User: The target is an endonuclease NucS C-terminal domain-containing protein from an unclassified Sphingomonas.

Target sequence: MDLADTITADANFLREREMQTQVRLQLGTLEPGLVAIDGAIEVSVATGRIDILARDAEGRTVVIELKPGKCPAGALEQLLAYAYDIEQEHGTGVRAMLVAGSFSDRIRAAARRAGGVELRTYAYSLNFATLA

Starting antibody Fv, numbered sequentially along each chain (H: heavy, L: light; target residues take no prefix): VH: DVQLQESGPSLVKPSQTLSLTCSVTGDSSRVYRLSWIRKFPGNRLEYMGYVAKGGSTHYNPSLKSRISITRDTSKNQYYLDLNSVTTEDTATYYCANRANSYWGQGTLVTVSA VL: DIVLTQSPATLSVTPGNSVSLSCRASQSVDFRLHWYQQKSHESPRLLIKATDERVSGIPSRFSGSGSGTDFTLSINSVETEDFGMYFCQQSYDINKTFGGGTKLEIK

Backbone model:
């Protein structure tokens, strides 16, 4: 195994599907009381596919977009389009959440200016156990 | 839990409109999309489209000139109208919810002169 | 439309043996491929969603695998209650489509 190929910042080892699985399994860690809407994981809409569609403890719909690693350009636009599509389908306002490993200052500023967008960061670590 | 039940005529004449009702009981607040799917003789399934909680719709392009899916929230009922039917529209019709996790029992509709 | 081709069309098996059912998509559906079972006189039942996620209440002898265009439903040690039709379905496109089905029957 080449150590350079194993550990690089540009080699994103967490694929979007793997991230979706971990986040879906741990929605309560992302926000207490958050649950996936049944049958709404990976929902296709007119503008694309939503990563997670959830309901919060107050019954509000939450549109969650997941980006492994550094949040790419265009992710905020994608999230806002999905949130609009779901607002039209549900007939009510929705929460919009973007989850990534990090966010540029530009994305942070754009999210603040747009309003109604929550940014969350994630991190992961390896835990090792010694077998007897 | 959500229960779905299809109802409507079992026989429709060609050129008429096929009209079906899906009645929803149980926790209807969790119905975000109500879909219609049909199964032809020979076991081919076709996704027809849906109506969303807010009233917007999406239809299979092959049906878009003939199909209408609507709802009456006061009755917890959803409707399928398929215009100008032919014998090729003979099928068992199902309504479904939660990305097709819950299905009604299905109703066979025969289109025959 | 995304075409899903299931093979074989019919699969005869003795209970206790294991089988694999194939679903091939005309273009990538990444992991948005689902499997349904339909027994005689029953509505379709969702078995596996998103390639490999068993729905609550589905026996562990059912498993899914694959990605992109090539997907497999595996039934380990088939039981008599498993005979019937099996369909794959993609939700990658808003215009959802189903495969033509595989009939699992007793040998």
């Amino acid at each position: 195994m080449d150590l350079a190929d194993t550990i690089t910042a540009d080699a994103n080892f967490l694929r979007e599907r793997e991230m979706q699985t971990q986040v879906r399994l741990q929605l309560g860690t992302l926000e207490p009381g958050l649950v996936a809407i049944d049958g709404a994981i990976e929902v296709s809409v007119a503008t694309g596919r939503i990563d997670i569609l959830a309901r919060d403890a107050e019954g509000r719909t939450v549109v969650i977009e997941l980006k492994p690693g550094k949040c790419p350009a265009g992710a905020l636009e994608q999230l806002l389009a999905y949130a609009y599509d779901i607002e039209q389908e549900h007939g009510t306002g929705v929460r919009a959440m973007l989850v990534a490993g990090s966010f540029s200052d530009r994305i942070r500023a754009a999210a603040r200016r747009a309003g109604g967008v929550e940014l969350r960061t994630y991190a992961y670590s390896l835990n090792f156990a010694t077998l007897a | 839990d959500v229960q779905l039940q299809e109802s409507g005529p079992s026989l429709v004449k060609p050129s008429q409109t096929l009209s079906l009702t899906c009645s929803v009981t149980g926790d209807s607040s969790r119905v975000y999309r109500l879909s219609w799917i049909r199964k032809f003789p020979g076991n081919r399934l076709e996704y027809m489209g849906y109506v969303a909680k807010g009233g917007s719709t999406h239809y299979n392009p092959s049906l878009k000139s003939r199909i209408s899916i609507t709802r009456d929230t006061s009755k917890n009922q959803y409707y399928l109208d398929l215009n100008s039917v032919t014998t090729e529209d003979t099928a068992t019709y199902y309504c479904a919810n939660r990305a097709n996790s819950y299905w009604g029992q299905g109703t066979l509709v025969t289109v025959s002169a | 439309d995304i075409v899903l081709t299931q093979s074989p069309a019919t699969l005869s098996v003795t209970p206790g043996n294991s089988v694999s059912l194939s679903c091939r998509a005309s273009q990538s559906v990444d992991f948005r491929l689902h499997w349904y079972q339909q027994k005689s006189h029953e509505s379709p039942r969702l078995l596996i969603k998103a390639t490999d996620e068993r729905v609550s209440g589905i026996p562990s002898r059912f498993s899914g695998s694959g990605s992109g265009t090539d997907f497999t439903l595996s039934i380990n040690s088939v039981e008599t209650e498993d005979f019937g039709m099996y369909f794959c379905q993609q939700s990658y496109d808003i215009n959802k489509t189903f495969g033509g089905g595989t009939k699992l029957e007793i040998k």

Model: All structures and binding effects here, however plausible, are computed rather than measured.

User: What comes of R to D at position H:33 with A to Y at position H:52?

Model: Predicted binding is far weaker, and no reliable complex emerges. In the starting design, H:R33 forms a salt bridge with E89 and a hydrogen bond to the S44 backbone, while H:A52 rests against E89. Aspartate could repel E89 and tyrosine could crowd it, but their effects cannot be separated.

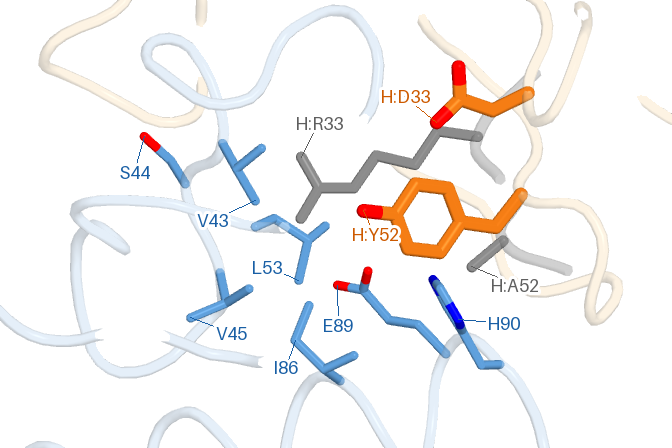
R to D at H:33 and A to Y at H:52 near S44 and E89, with old side chains gray, new ones orange and target residues blue. Only one of the repeated predictions is pictured each time, with dashes for its possible hydrogen bonds; the text goes by what most predictions agree on, which may be fewer bonds.

User: Back on the starting design, what about Y to A at position L:92?

Model: This edit is computed to be unfavorable. The CDR-L3 tyrosine lies against R49 and hydrogen-bonds to it, while its backbone bonds to S44 and R49. Alanine keeps only the backbone bond to R49, so it is probably too small to support this part of the interface.

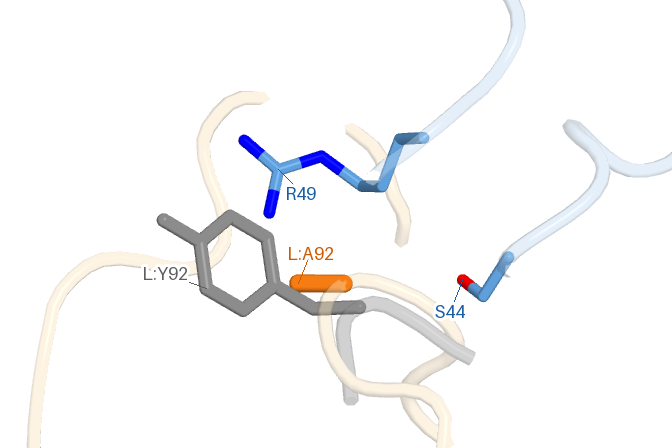
Y to A at L:92, beside S44 and R49.

User: Suppose we combine G to L at position H:54, A to T at position H:99 and F to S at position L:31.

Model: That design is far inferior by the score and has no dependable placement on the target. Originally, H:G54 makes a backbone hydrogen bond with E89, H:A99 grazes G39, and L:F31 covers R17, Q20 and E42. Losing the aromatic ring may be costly, but any of the three edits could be responsible.

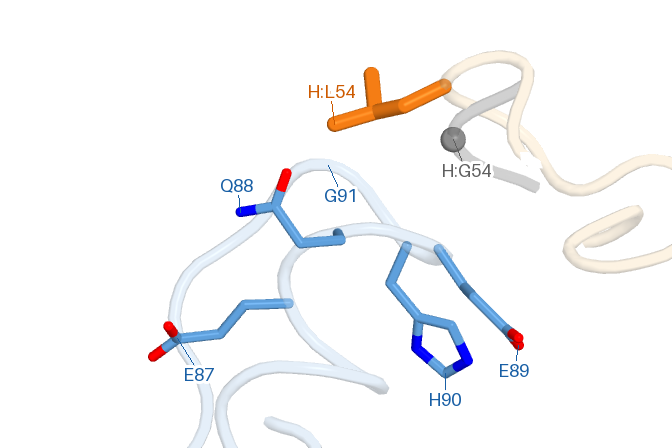
G to L at H:54, with the target stretch from E87 to G91.

User: How about F to E at position L:31, Y to R at position L:92 and D to S at position L:93?

Model: The result is expected to be a much weaker binder, again without a trustworthy structure. Two contacting rings disappear, whereas L:D93 only brushes S44 to begin with. If the binder stayed in place, glutamate would sit near E42 and arginine near R49, so like charges may contribute.

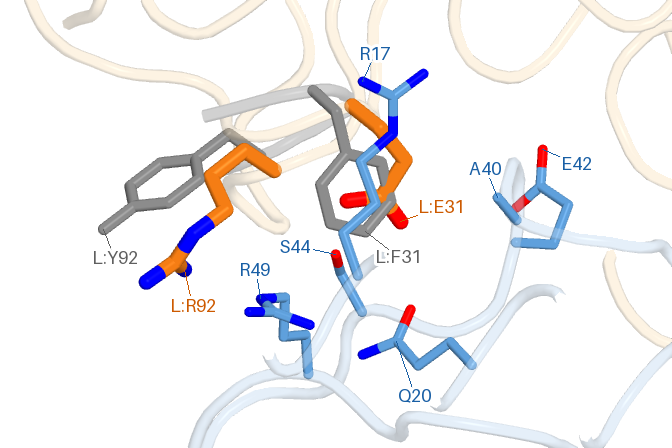
F to E at L:31 and Y to R at L:92, around R17, E42, S44 and R49.

User: What happens with Y to W at position H:32, R to I at position H:98 and I to M at position L:94?

Model: Predicted binding is stronger, and this becomes the running best. At H:32 in CDR-H1, tyrosine touches I37 and H90 and hydrogen-bonds to R55; tryptophan instead spreads over L53, I86, E89 and H90. H:I98 gives up arginine's salt bridge with D38 to sit against I41 and E42. L:M94 extends the V45 contact to S44 and A46, and L:H34 and L:S91 pick up A40. Broader nonpolar contact plausibly outweighs the lost polar bonds, though the credit is shared.

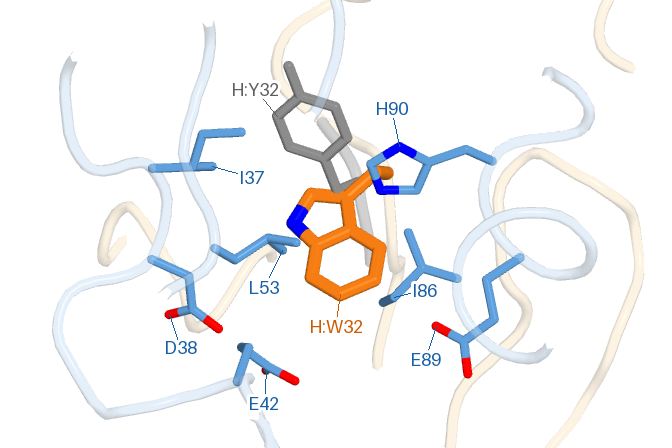
Y to W at H:32, among I37, L53, I86, E89 and H90.

User: Building on that, what do K to L at position H:53 and R to N at position L:32 do?

Model: The pair is computed to be favorable and joins the running best. L:R32 presses against the equally positive R49, while neutral asparagine only skims V43 and R49, presumably relieving repulsion. At H:53, a backbone bond with E89 gives way to leucine contact with H90. New hydrogen bonds link H:S29 to R55 and L:K49 to G39, although a few heavy-chain contacts drop out. Either edit could supply the gain.

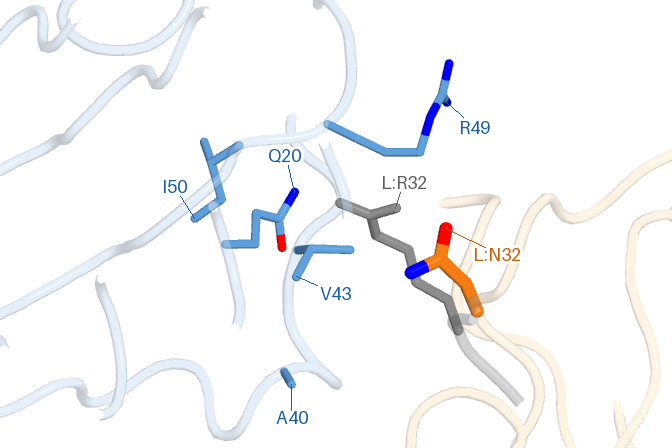
R to N at L:32, near V43 and R49.

User: And G to E at position H:54 together with I to D at position H:98?

Model: Predicted binding is much weaker than for the running best. H:E54 keeps the backbone bond with E89 and adds contact with E89, H90 and G91, but brings an acid up to an acid. H:D98 loses isoleucine's contact with E42 and just reaches V43, and the salt bridge from H:R33 to E42 breaks. Extra negative charge likely suits this acidic surface poorly.

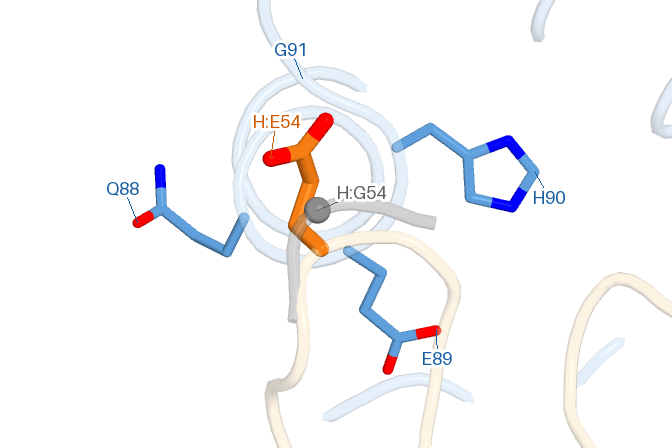
G to E at H:54, next to Q88, E89, H90 and G91.

User: How does W to K at position H:32 fare alone?

Model: It is inferior by the score, so tryptophan stays. The ring spans I37, L53, I86 and H90, whereas lysine reaches only H90. Neighboring H:S29 also loses its bond to R55. This largely hydrophobic patch seems to favor a broad ring over a thin, charged chain.

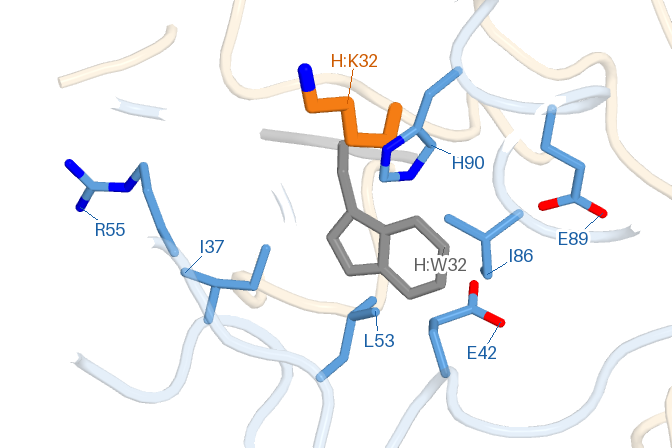
W to K at H:32, facing I37, L53, I86 and H90.

User: What about G to D at position H:54 by itself?

Model: The edit is computed to be strongly unfavorable. Aspartate retains glycine's backbone bond and adds contact with Q88 and E89, but H:Y50 no longer leans on E89, and L:K49 lets go of G39 and I41. With no accompanying edit, this is firmer evidence against an acid here, probably because E89 repels it.

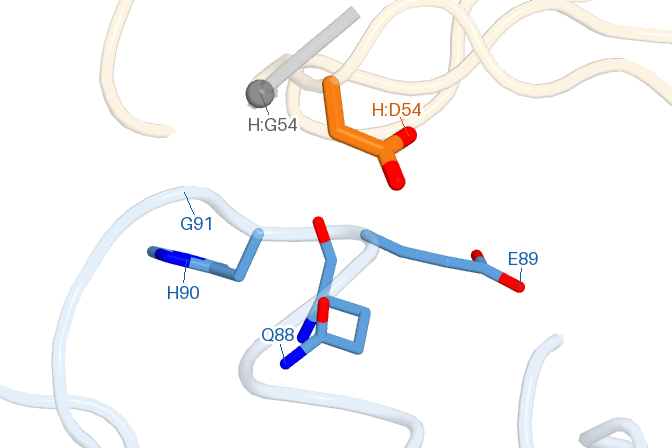
G to D at H:54, alongside Q88 and E89.

User: What is the outcome of R to L at position H:33 plus Y to F at position L:92?

Model: This design is expected to be a far weaker binder, with no credible binding arrangement. In the running best, H:R33 bridges both E42 and E89 and bonds to the S44 backbone, none of which a leucine side chain can do. Phenylalanine also lacks the hydroxyl that can bond to R49. The arginine seems the larger loss, but that is an inference.

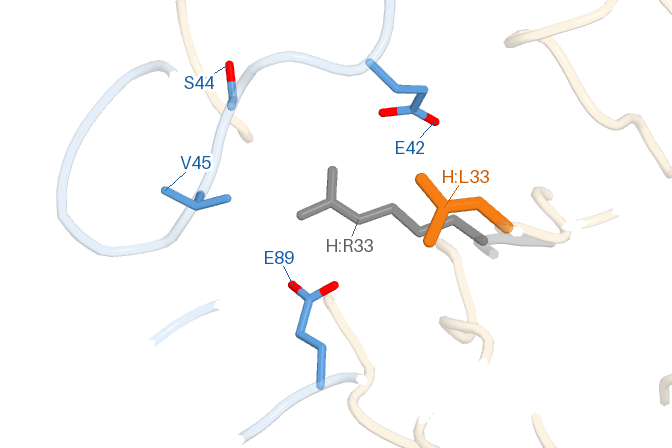
R to L at H:33 near E42, S44 and E89, with the variant overlaid on the earlier design's pose.

User: And if R to L at position H:33 comes with G to L at position H:55 and F to L at position L:31?

Model: By the score it is far inferior, and its placement is unresolved too. Beforehand, H:G55 lightly touches E89 and L:F31 rests on R17. Every design that replaces H:R33 so far loses a reliable fit, suggesting that its charge anchors the binder, although other edits always accompany it.

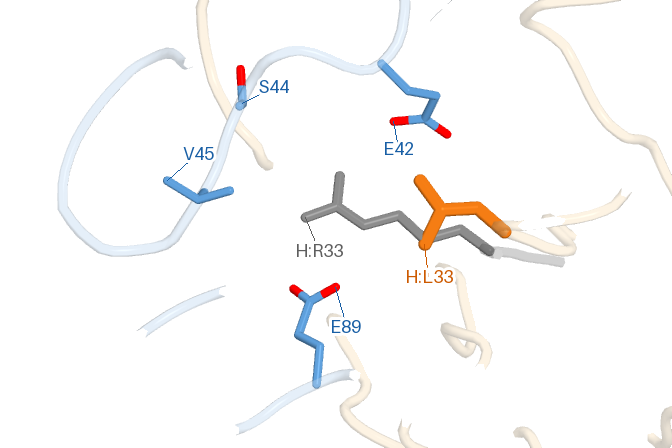
R to L at H:33, superimposed on the earlier design's pose with E42, S44, V45 and E89.

User: Consider A to L at position H:99, F to Y at position L:31 and D to E at position L:52.

Model: Predicted binding is much weaker. The light-chain edits are conservative: L:Y31 still contacts R17, and L:E52 keeps the salt bridge to it. In CDR-H3, leucine meets G39 where alanine meets D38. Salt bridges appear to D38 and R24, but H:R33 loses E42, L:H34 loses I41, and L:K49 loses G39. The larger residue at H:99 may displace this target loop, though it is not tested alone.

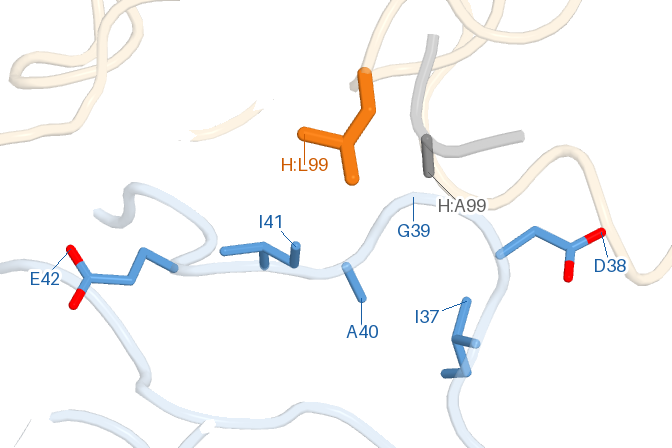
A to L at H:99, against the target loop from I37 to E42.

User: What follows from N to T at position L:32, A to P at position L:50 and S to A at position L:91?

Model: Together they are computed to be highly unfavorable. L:T32 stays as peripheral as asparagine. Proline at L:50 loses alanine's backbone bond to R17, and L:A91 keeps its backbone bond to S44 but lacks serine's hydroxyl for the I41 backbone. The bridge from H:R33 to E42 also goes. These missing polar links plausibly account for the drop.

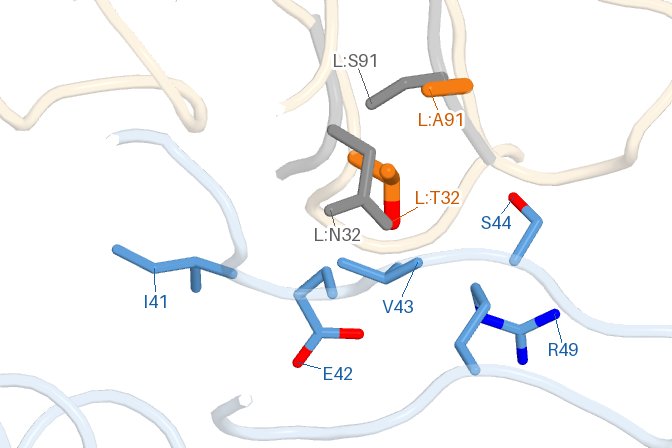
S to A at L:91 and N to T at L:32, near I41, E42, S44 and R49.

User: How do S to G at position H:29 and Y to V at position L:92 compare with the running best?

Model: Predicted binding is about the same, and neither edit is kept. H:G29 loses the backbone bond to R55. L:V92 loses the side-chain hydrogen bond to R49, yet still lies against it and keeps both backbone bonds, while H:I98 regains I41. Given the earlier alanine result, some bulk at L:92 may matter more than the hydroxyl.

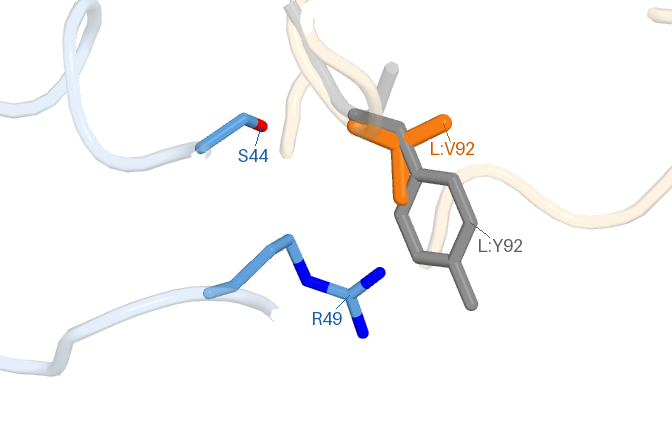
Y to V at L:92, with S44 and R49.

User: What does G to I at position H:54 do?

Model: This design is expected to be a stronger binder and becomes the running best. Isoleucine keeps the backbone bond with E89 and lies across Q88, E89, H90 and G91. Elsewhere in CDR-H2, H:L53 bonds to the E89 backbone and H:S56 to that of Q88, although H:W32 loses I86. Isoleucine probably covers this helix end without the repulsion that the acids bring. Leucine's earlier showing is hard to compare, because it comes with two other edits.

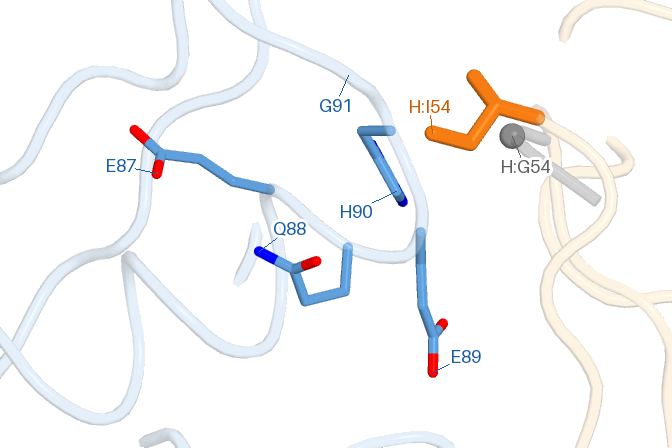
G to I at H:54, by Q88, E89, H90 and G91.

User: And M to I at position L:94?

Model: The design is about level by the score, so methionine stays. Isoleucine, the starting residue, holds S44 and V45 but misses A46, and H:S29 loses its bond to R55. Either hydrophobic side chain appears adequate, hinting that the earlier three-edit gain owes more to the heavy chain.

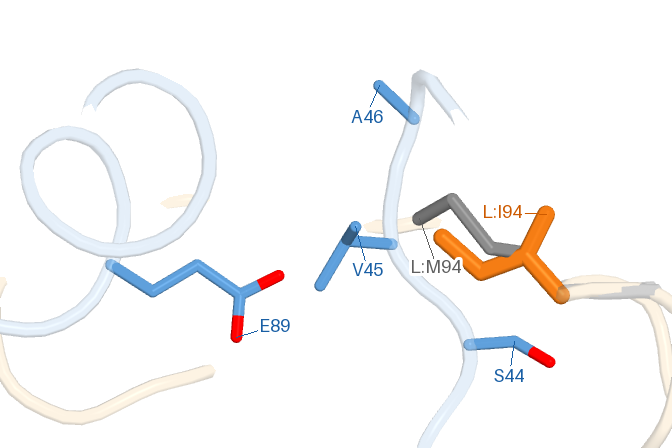
M to I at L:94, near S44, V45 and A46.

User: Which design is best overall, and what does this target want from a binder?

Model: The best carries H:W32, H:L53, H:I54, H:I98, L:N32 and L:M94. Its predicted binding is far stronger than the starting design's, with a confidently modelled interface.

Final sequence: VH: DVQLQESGPSLVKPSQTLSLTCSVTGDSSRVWRLSWIRKFPGNRLEYMGYVALIGSTHYNPSLKSRISITRDTSKNQYYLDLNSVTTEDTATYYCANIANSYWGQGTLVTVSA VL: DIVLTQSPATLSVTPGNSVSLSCRASQSVDFNLHWYQQKSHESPRLLIKATDERVSGIPSRFSGSGSGTDFTLSINSVETEDFGMYFCQQSYDMNKTFGGGTKLEIK

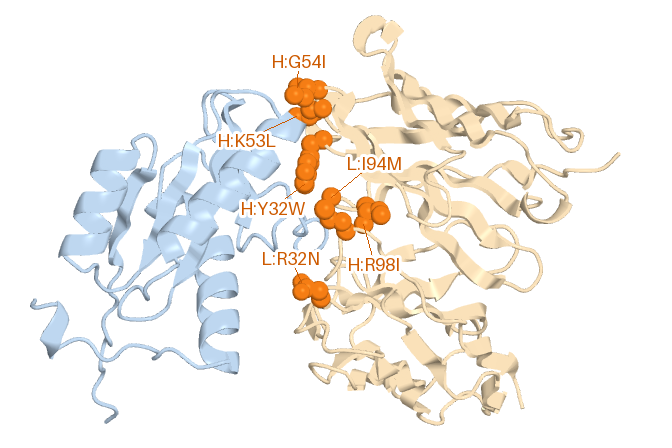
The whole final complex, with the target pale blue, the binder pale orange and side chains that differ from the start as orange spheres.

The predictions favor a positive center with nonpolar contacts around it. H:R33 pairs with E42 and E89, supported by L:K96 at E42 and H:Y50 at E89. A broad aromatic at H:32 covers I37, L53 and H90, and isoleucine at H:54 covers Q88 to G91. These two positions have the clearest single-edit support. Hydrophobic H:L53 and H:I98 also fit, against H90 and I41 respectively.

On the light chain, the predictions favor more bulk than alanine at L:92 against R49, and methionine or isoleucine at L:94 over V45. They also support keeping L:S91's hydroxyl for the I41 backbone, and L:F31, L:A50 and L:D52 around R17.

The clearest thing to avoid is an acid at H:54. Combined edits also caution against replacing H:R33, an acid at H:98, bulk at H:99, proline at L:50, and positive charge beside R49 at L:32 or L:92.